Q: What is the target, and where does the binder sit?

A: It is a C2H2-type domain-containing protein from Fusarium, possibly just one domain of it. The binder, a nanobody, faces a patch of strands, loops and helices. All structures here are computer models, and every outcome is a prediction drawn from them rather than a measurement.

Q: These are the starting sequences, each numbered sequentially rather than by an antibody scheme.

Target: MTGLATYTNAIITLRPSQLQKLKSLGLYYNSPEPAIICIKYGFAINPTHAPRHPGDKHHIPKSARRGLKPLIYSLNLPNPETLPLQPNGSPPHPNLTVYKGSACKHCGLRSISEKVLLAHMKSKHSKDIKLAAQQQTRHWLSDHIQQGLSFQSWSANDIRRSWIIADNNPTVPITPRIRS

Nanobody: EVQLVESGGGLVQAGDSLRLSCTASGRTSSILLMAWFRQAPGKEREFVSVINLSRGAPDYADSVRGRFSISADSAKNTVYLQMNSLKPEDTAVYYCAVAFQWNFDGLDDESEYEHWGQGTQVTVSS

This is the structural model for those sequences.
């Protein structure tokens, strides 16, 4: 199976009453990438945890969650970690968390922490750091790190498997290297 | 590199309301969560409330749910805690805290928060 096999599962169309039940529990059934997304916290829920999520995290009583487990399992959802990433430059997904951070200009490594990116630069791009140190200017950060980026991912805090979204940031147009 | 300043604490009577604020300064652009914790004398610090700045989604400890309300003004890097129907049990030092990433299972865990304020005293007399 190729990487595309992770979402060759048939897209199942739910009845309006089923969609309304999910919405009442704070859940969103995503298409074409099949996932149950937590609307409140903005991430795709692992299917094995999704039946309990509204009780555990939304404080919804058990009586309101009846029938949720068989409904979710009937969707045959993949693990969100296997969903294809959205292209860089995609519009914001309305139900996913937006993370703010930066990326290494040299290799595209992304982080919400500039400290992590600086350590990365020292470890992997030491030649470029030596040149910047000779200048000792405030501009050296922008020479190596693209700041002011917005990311989304299917899973919570999964910056390694994230994409850059187009948003209203006044930005330098930079396209980090795309992983294939 | 993030500095947090709480304000709005004071002495009030049981049943009164009080509004706390916390303003973040410094490198604030990556802040995802802003939270309130409190510590009563002789007790461990406990979670009160959190807001996800990306989703606008609040969450609360059970002891304050329905009485306290958290909100944020992202343009001012400020979070507010509206405390209604105050009880003597709410007497504590209230601390503001921030996190740059989401740990869904650890929102009430102090170790998930990277920067903390100095605290503001709230005293509720009966």
């Amino acid at each position: 199976m190729t990487g595309l096999a992770t979402y060759t599962n048939a897209i199942i169309t739910l009845r309006p009453s089923q969609l309304q039940k999910l919405k009442s529990l704070g859940l969103y059934y995503n298409s074409p990438e099949p996932a149950i997304i937590c609307i409140k916290y903005g991430f795709a829920i692992n299917p094995t945890h999704a039946p309990r999520h509204p009780g555990d995290k939304h404080h919804i009583p058990k009586s309101a969650r009846r029938g949720l487990k068989p409904l979710i399992y009937s969707l045959n959802l993949p693990n969100p970690e296997t969903l294809p990433l959205q292209p860089n430059g995609s519009p914001p997904h309305p139900n996913l968390t937006v993370y703010k951070g930066s990326a290494c200009k040299h290799c595209g490594l992304r982080s919400i922490s500039e400290k992590v990116l600086l350590a990365h630069m020292k470890s992997k791009h030491s030649k470029d750091i030596k040149l910047a140190a000779q200048q000792q200017t405030r501009h050296w950060l922008s020479d190596h790190i693209q700041q002011g980026l917005s990311f989304q991912s299917w899973s919570a805090n999964d910056i390694r498997r994230s994409w850059i979204i187009a948003d209203n940031n006044p930005t330098v147009p930079i396209t980090p290297r795309i992983r294939s | 590199e993030v500095q947090l300043v709480e304000s709005g604490g004071g002495l009030v009577q049981a049943g009164d309301s009080l509004r706390l604020s916390c303003t973040a300064s410094g490198r604030t652009s990556s802040i995802l969560l802003m939270a309130w914790f409190r510590q009563a004398p002789g007790k461990e610090r406990e979670f009160v409330s959190v807001i996800n700045l990306s989703r606008g989604a609040p969450d609360y400890a059970d002891s304050v749910r329905g009485r306290f309300s958290i909100s944020a003004d992202s343009a001012k890097n400020t979070v507010y805690l509206q405390m209604n129907s105050l009880k003597p049990e709410d007497t504590a030092v209230y601390y503001c805290a921030v996190a740059f990433q989401w740990n869904f299972d650890g929102l009430d865990d102090e170790s998930e928060y990277e920067h903390w304020g100095q605290g503001t005293q709230v005293t509720v007399s009966s």

What does the first step, Arg55→Leu in the binder's CDR2, do?

A: It scores below the starting design, our baseline. Arginine hydrogen-bonds to the backbone of target Ile39 and Pro94 and lies against Tyr41, Gly42 and Asn95. Leucine keeps only Tyr41, probably because it is shorter and has no side-chain hydrogen-bond donors.

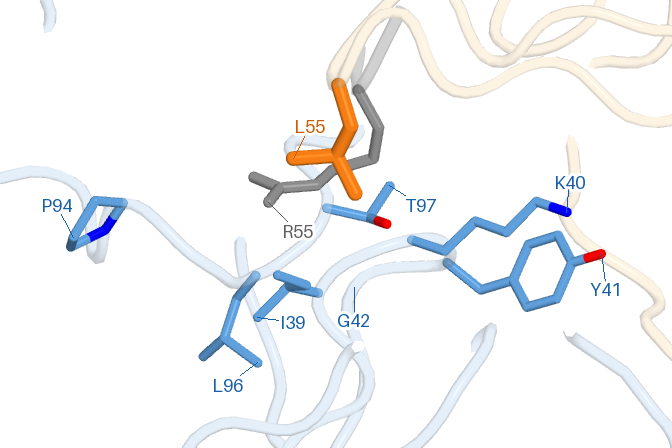
Arg55→Leu near target Ile39, Tyr41 and Pro94, with the old side chain gray, the new one orange and target residues blue. Only one of the repeated predictions is pictured each time, with dashes for its possible hydrogen bonds; the discussion ignores those that don't recur across predictions.

Q: And Arg27→Lys in CDR1?

A: It ranks level with the baseline and is not kept. Lysine preserves the salt bridge to target Glu114, suggesting that either positive side chain serves. Binder Gln101 also gains contact with target Asn157.

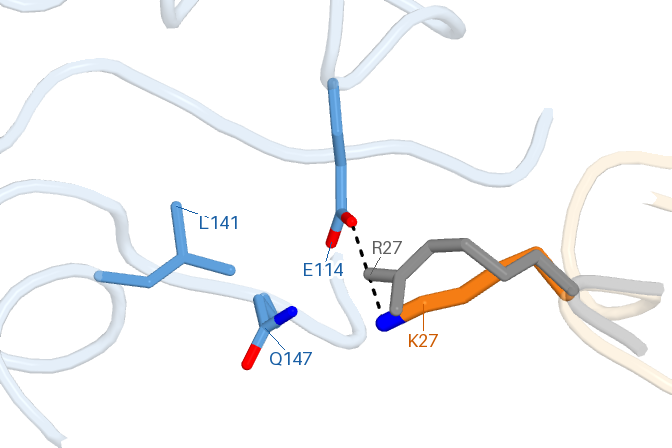
Arg27→Lys beside target Glu114.

Q: What about Asn103→Asp in CDR3?

A: The score is about the same, so the baseline stays. Both residues only graze target Asn157, which may be why the added charge matters little. Binder Ser54 and Gln101 pick up contacts with target Thr97 and Asn157, respectively, to no evident benefit.

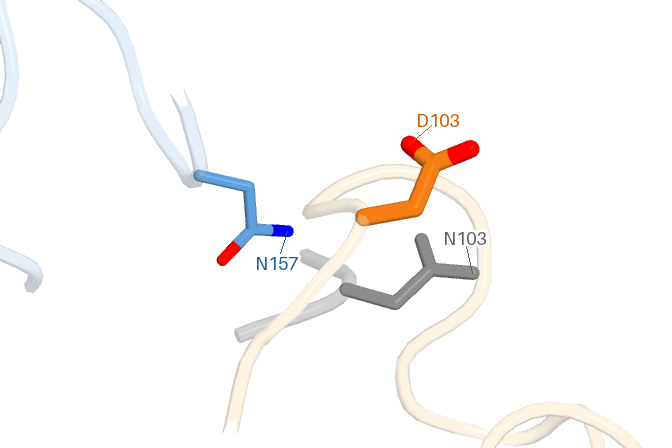
Asn103→Asp beside target Asn157.

Q: Suppose Arg27→Ala, Ala57→Glu and Phe104→Tyr come together?

A: That ranks far lower, and the binder cannot be placed reliably. Alanine cannot form the salt bridge to target Glu114. Glutamate adds bulk and charge against target Lys40, and tyrosine adds a hydroxyl among target Tyr41, Phe43, His53 and Lys57. Any of these could be responsible.

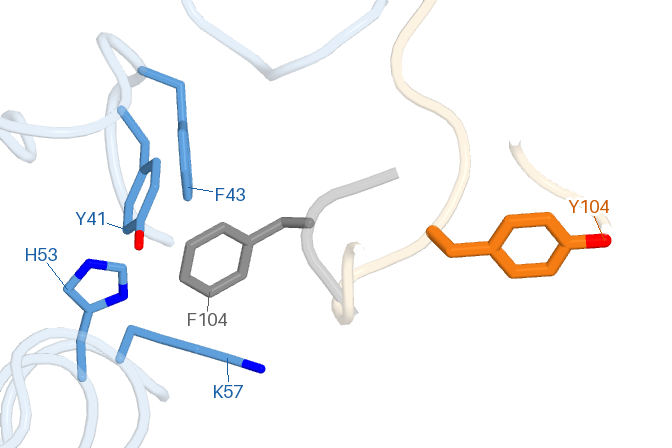
Phe104→Tyr laid onto the earlier pose, among target Tyr41, Phe43, His53 and Lys57.

Q: How do Ser29→Thr and Leu32→Ser in CDR1 fare with Asp105→Glu in CDR3?

A: They score far below the baseline, leaving the pose uncertain. Binder Ser29 only brushed target Lys100, but Leu32 rested on target Tyr99 and Asp105 paired with target Lys57. Losing a hydrophobic side chain or lengthening the acid might hurt, though this step cannot separate the causes.

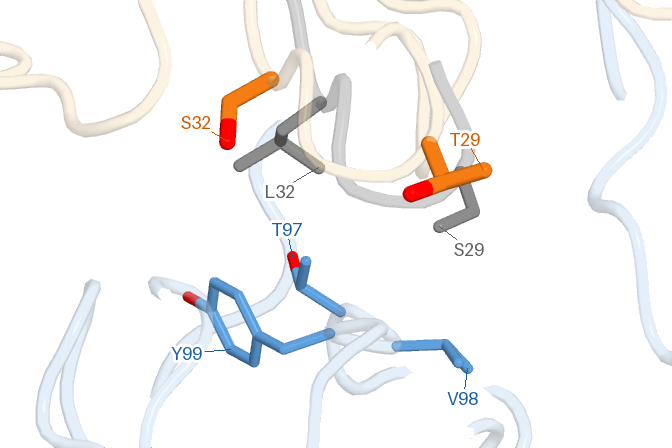
Leu32→Ser and Ser29→Thr near target Thr97, Val98 and Tyr99.

Q: What happens with Asn52→Phe in CDR2?

A: The design ranks lower. Asparagine hardly reaches target Tyr41 and Thr97, while phenylalanine presses against both. The added contact does not explain the drop, though a large, rigid ring may fit awkwardly here.

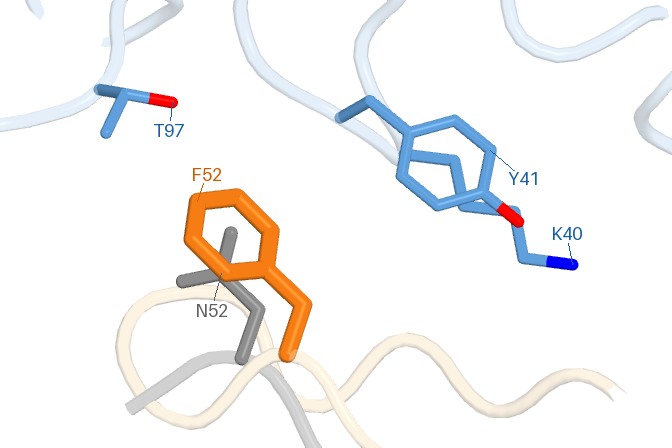
Asn52→Phe near target Lys40, Tyr41 and Thr97.

Q: And Leu32→Phe with Asp59→Glu in CDR2?

A: The pair scores below the baseline, with no dependable pose. Binder Leu32 lay against target Tyr99, and Asp59 hydrogen-bonded to target Tyr41. Both replacements keep the general chemistry but are larger, so either may disturb the fit.

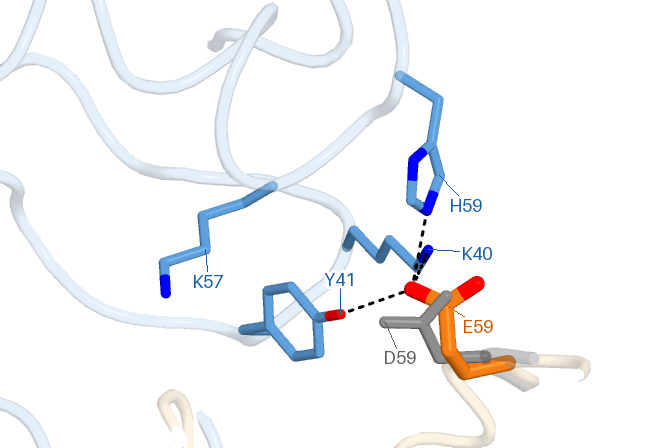
Asp59→Glu near target Lys40, Tyr41, Lys57 and His59.

Q: What does Arg55→Tyr do?

A: It ranks far lower, and the model settles on no clear placement. A stiff ring presumably cannot reproduce arginine's reach to the backbone of target Ile39 and Pro94. As with leucine, the flexible chain and its positively charged tip are gone.

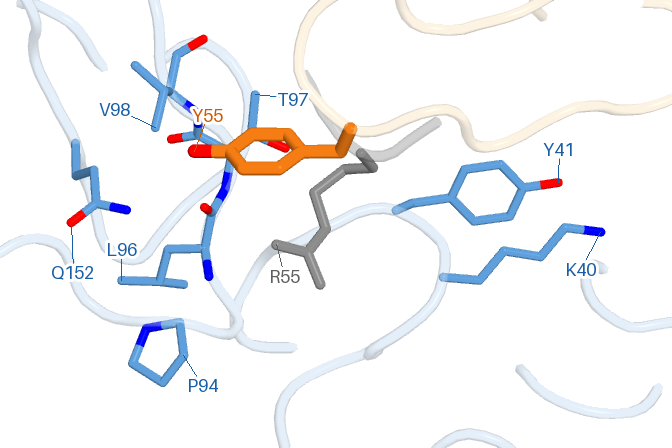
Arg55→Tyr laid onto the earlier pose, near target Lys40, Tyr41 and Pro94.

Q: What about Arg27→Tyr, Ser29→His and Leu32→Tyr, all in CDR1?

A: Together they score far below the baseline, and the pose is unreliable. The charge that paired with target Glu114 disappears, and rings replace the serine near target Lys100 and the leucine on target Tyr99. Lost charge and crowding are both plausible causes.

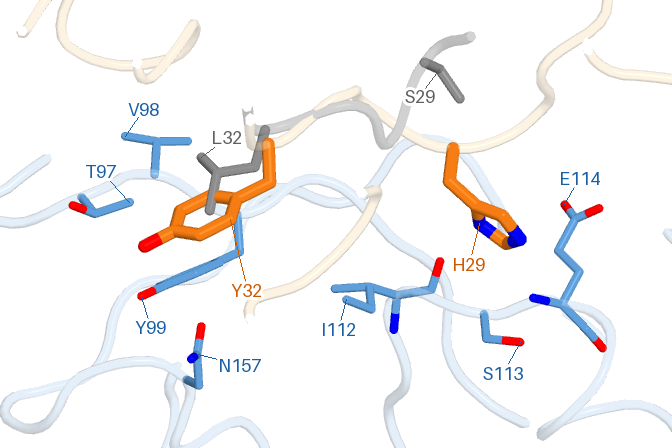
Leu32→Tyr and Ser29→His laid onto the earlier pose, near target Tyr99, Ile112 and Glu114.

Q: And Ser30→Asp alone, in the same loop?

A: It ranks lower, without a trustworthy pose. Serine hydrogen-bonds to the backbone of target Lys100. Its hydroxyl can donate a hydrogen bond, whereas charged aspartate only accepts, which may make it a poor partner for this stretch of backbone.

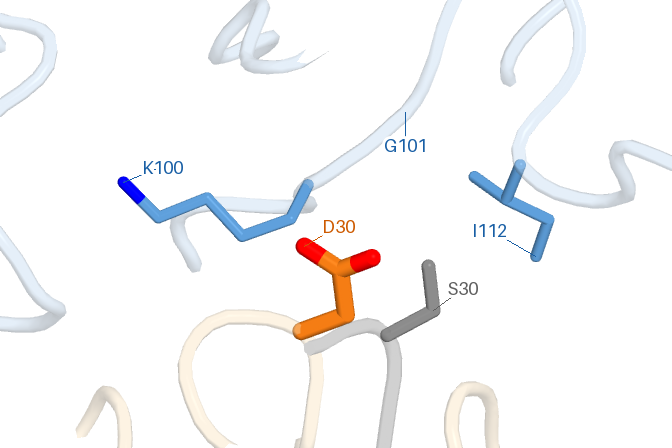
Ser30→Asp near target Lys100, Gly101 and Ile112.

Q: How does Phe104→Ile in CDR3 fare?

A: It scores above the baseline and replaces it. Isoleucine gives up target His53, still nestles against Tyr41, Phe43 and Lys57, and gains a hydrogen bond from its own backbone to that lysine. The smaller hydrophobic side chain may let the loop settle closer.

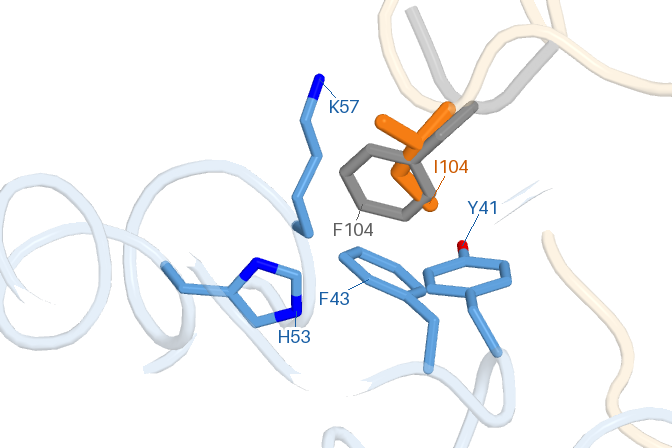
Phe104→Ile among target Tyr41, Phe43, His53 and Lys57.

Q: What follows from Asn52→Leu with Leu107→Met in CDR3?

A: The design ranks higher, and both changes are carried forward. Binder Leu52 now rests on target Tyr41, and Met107 touches that ring as its predecessor did. Binder Arg55 adds a hydrogen bond to the backbone of target Leu96 and trades contact with Lys40 for Thr97, while binder Ala57 reaches target Tyr41.

Binder Asp59 loses its hydrogen bond to that tyrosine, and binder Gln101 eases off target Ile112. Flexible hydrophobic side chains may suit Tyr41 better than the phenylalanine tried at binder position 52, but neither change can take the credit alone.

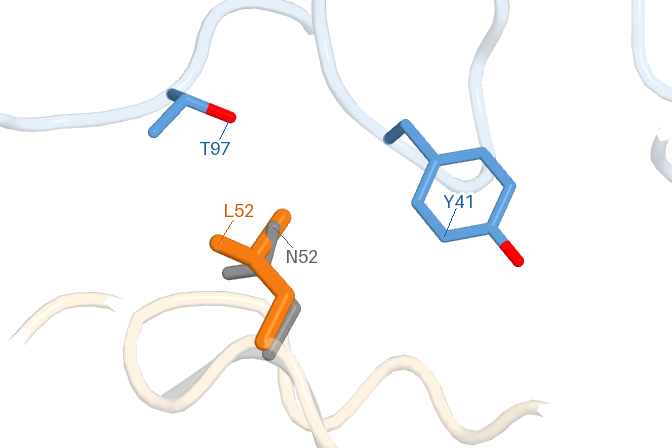
Asn52→Leu near target Tyr41 and Thr97.

Q: Suppose the binder's CDR3 takes Ile104→Phe, Met107→Leu and Glu114→Asp?

A: That scores below the baseline. Phenylalanine regains target His53 but loses the backbone hydrogen bond to target Lys57, and leucine makes no lasting contact where methionine met target Tyr41. Binder position 114 has no steady contact either way, so the first two changes are the likelier causes.

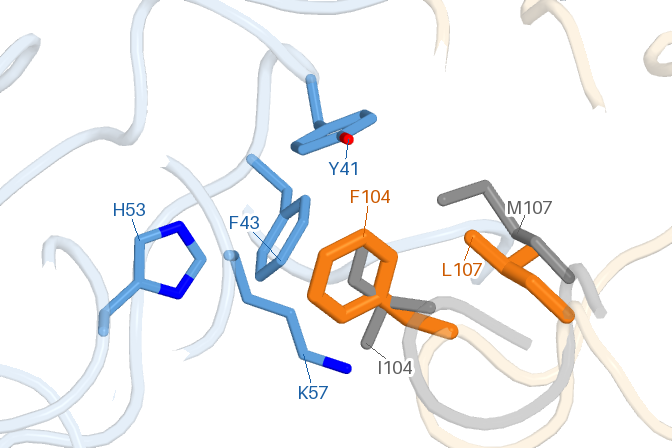
Ile104→Phe and Met107→Leu near target Tyr41, Phe43, His53 and Lys57.

Q: What about Gly56→Asp in CDR2, with Gln101→Asn and Glu112→Leu in CDR3?

A: This ranks higher and becomes the baseline, though direct contacts hardly explain why. Binder positions 56 and 112 have no steady hold on the target, and Asn101 skims target Asn157 where glutamine also brushed Ile112. The backbone of binder Pro58 gains a hydrogen bond to target Tyr41, while binder Asp59 loses one to target His59. An indirect effect on loop shape is possible.

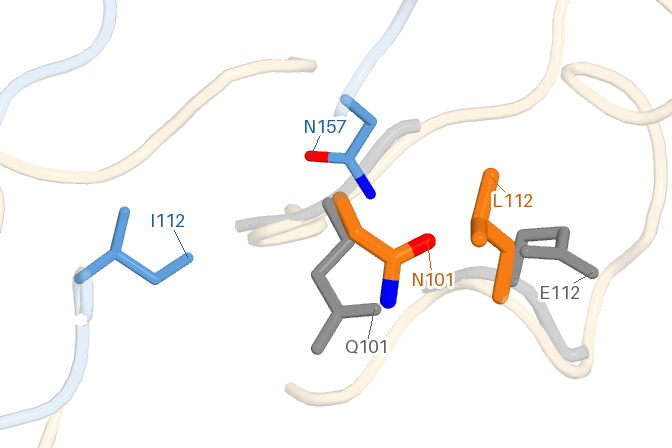
Gln101→Asn and Glu112→Leu, with target Ile112 and Asn157.

Q: And Ile104→Phe by itself?

A: It scores below the baseline. The ring again reaches target His53, and binder Asn101 gains contact with target Ile112, but the backbone hydrogen bond to target Lys57 disappears. This isolated reversal supports the preference for isoleucine.

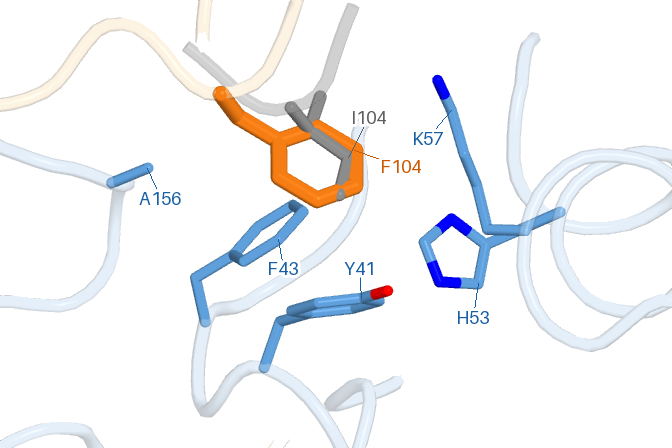
Ile104→Phe among target Tyr41, Phe43, His53 and Lys57.

Q: What do Leu32→Pro and Asn101→Ser do?

A: They rank far lower. Binder position 32 moves from target Tyr99 to Ile112, while serine still only skims target Asn157. Binder Trp102 leaves target Tyr41 and Phe43 to lie against Tyr99. Binder Phe100 gains contact with target Ile112, and Asp59 regains its bond to target His59, without making up the loss. Proline may reshape CDR1 and displace the tryptophan, though serine could contribute.

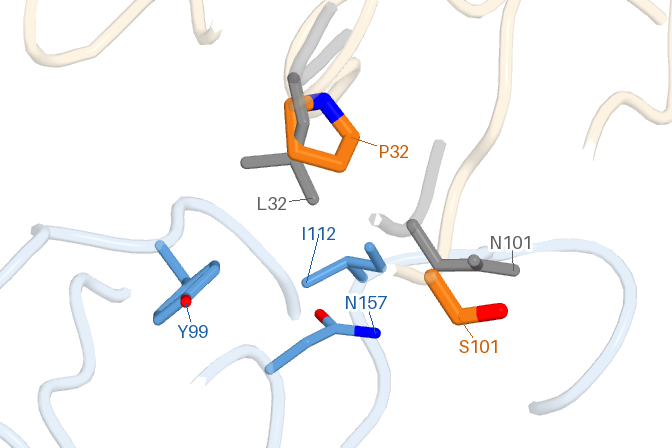
Leu32→Pro and Asn101→Ser near target Tyr99, Ile112 and Asn157.

Q: How about Ile104→Phe with Met107→Asp?

A: The pair scores far below the baseline. Besides the backbone bond to target Lys57, it loses methionine's contact with target Tyr41. Binder Ser30 lets go of target Lys100, and Trp102 of target Tyr99 and Asn157. Phenylalanine alone cost less, so aspartate appears to add harm, plausibly by putting charge where a hydrophobic chain covered a ring.

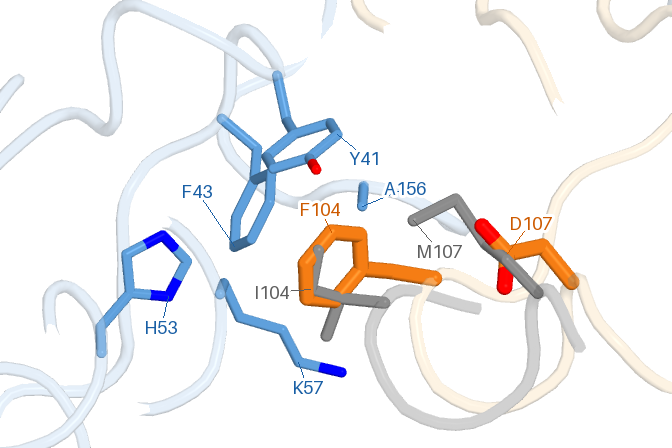
Ile104→Phe and Met107→Asp near target Tyr41, Phe43, His53 and Lys57.

Q: And Arg55→Phe, Ala57→Tyr and Trp102→Arg?

A: The design ranks far lower, with no convincing placement. Phenylalanine cannot supply arginine's hydrogen bonds to the target backbone, and tyrosine adds bulk against target Lys40 and Tyr41. Also gone is the tryptophan that touched target Tyr41, Phe43, Ala156 and Asn157 and hydrogen-bonded to Tyr99. The blame cannot be divided.

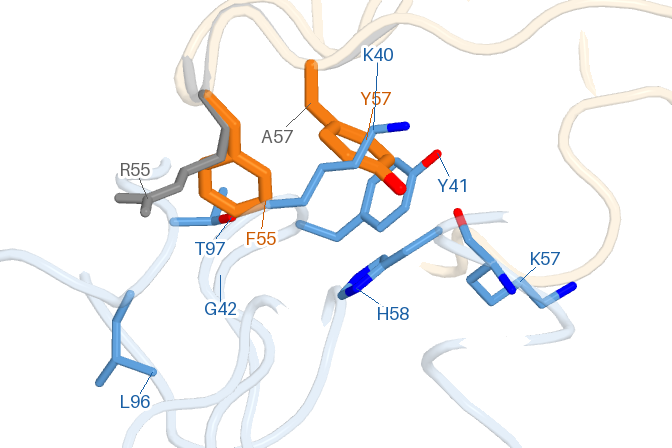
Arg55→Phe and Ala57→Tyr laid onto the earlier pose, near target Lys40, Tyr41 and Leu96.

Q: Which design comes out best overall?

A: The one carrying Asn52→Leu, Gly56→Asp, Gln101→Asn, Phe104→Ile, Leu107→Met and Glu112→Leu. It ranks far higher than the start, and its interface is predicted with confidence.

Its sequence is: EVQLVESGGGLVQAGDSLRLSCTASGRTSSILLMAWFRQAPGKEREFVSVILLSRDAPDYADSVRGRFSISADSAKNTVYLQMNSLKPEDTAVYYCAVAFNWNIDGMDDESLYEHWGQGTQVTVSS

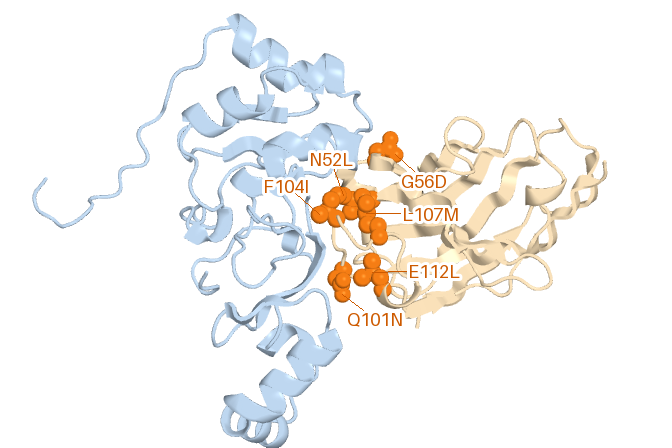
The final complex, with the target pale blue, the binder pale orange and side chains that differ from the start as orange spheres.

Q: What does this target want from a binder?

A: The predictions favor hydrophobic cover around target Tyr41, supplied by binder Leu52, Ala57, Trp102, Ile104 and Met107, with Trp102 and Ile104 also meeting target Phe43. The best-supported choices are isoleucine over phenylalanine at binder position 104, and arginine at 55 to reach the backbone of target Ile39, Pro94 and Leu96.

Around that core, they favor a positive side chain at binder position 27 for target Glu114, and serine at 30 for the backbone of target Lys100. The best design also keeps Leu32 on target Tyr99, Asp105 paired with target Lys57, and framework Arg65 bonded to target His59. The first two, like Ala57 and Trp102, were only changed in combinations, and Arg65 was never varied.

The predictions argue against replacing binder Arg55 with leucine or a ring, placing phenylalanine at 52 or 104, and putting aspartate at 30 or 107. Extra contact alone does not make a design rank higher, and the favored designs combine well-fitting hydrophobic side chains with backbone hydrogen bonds.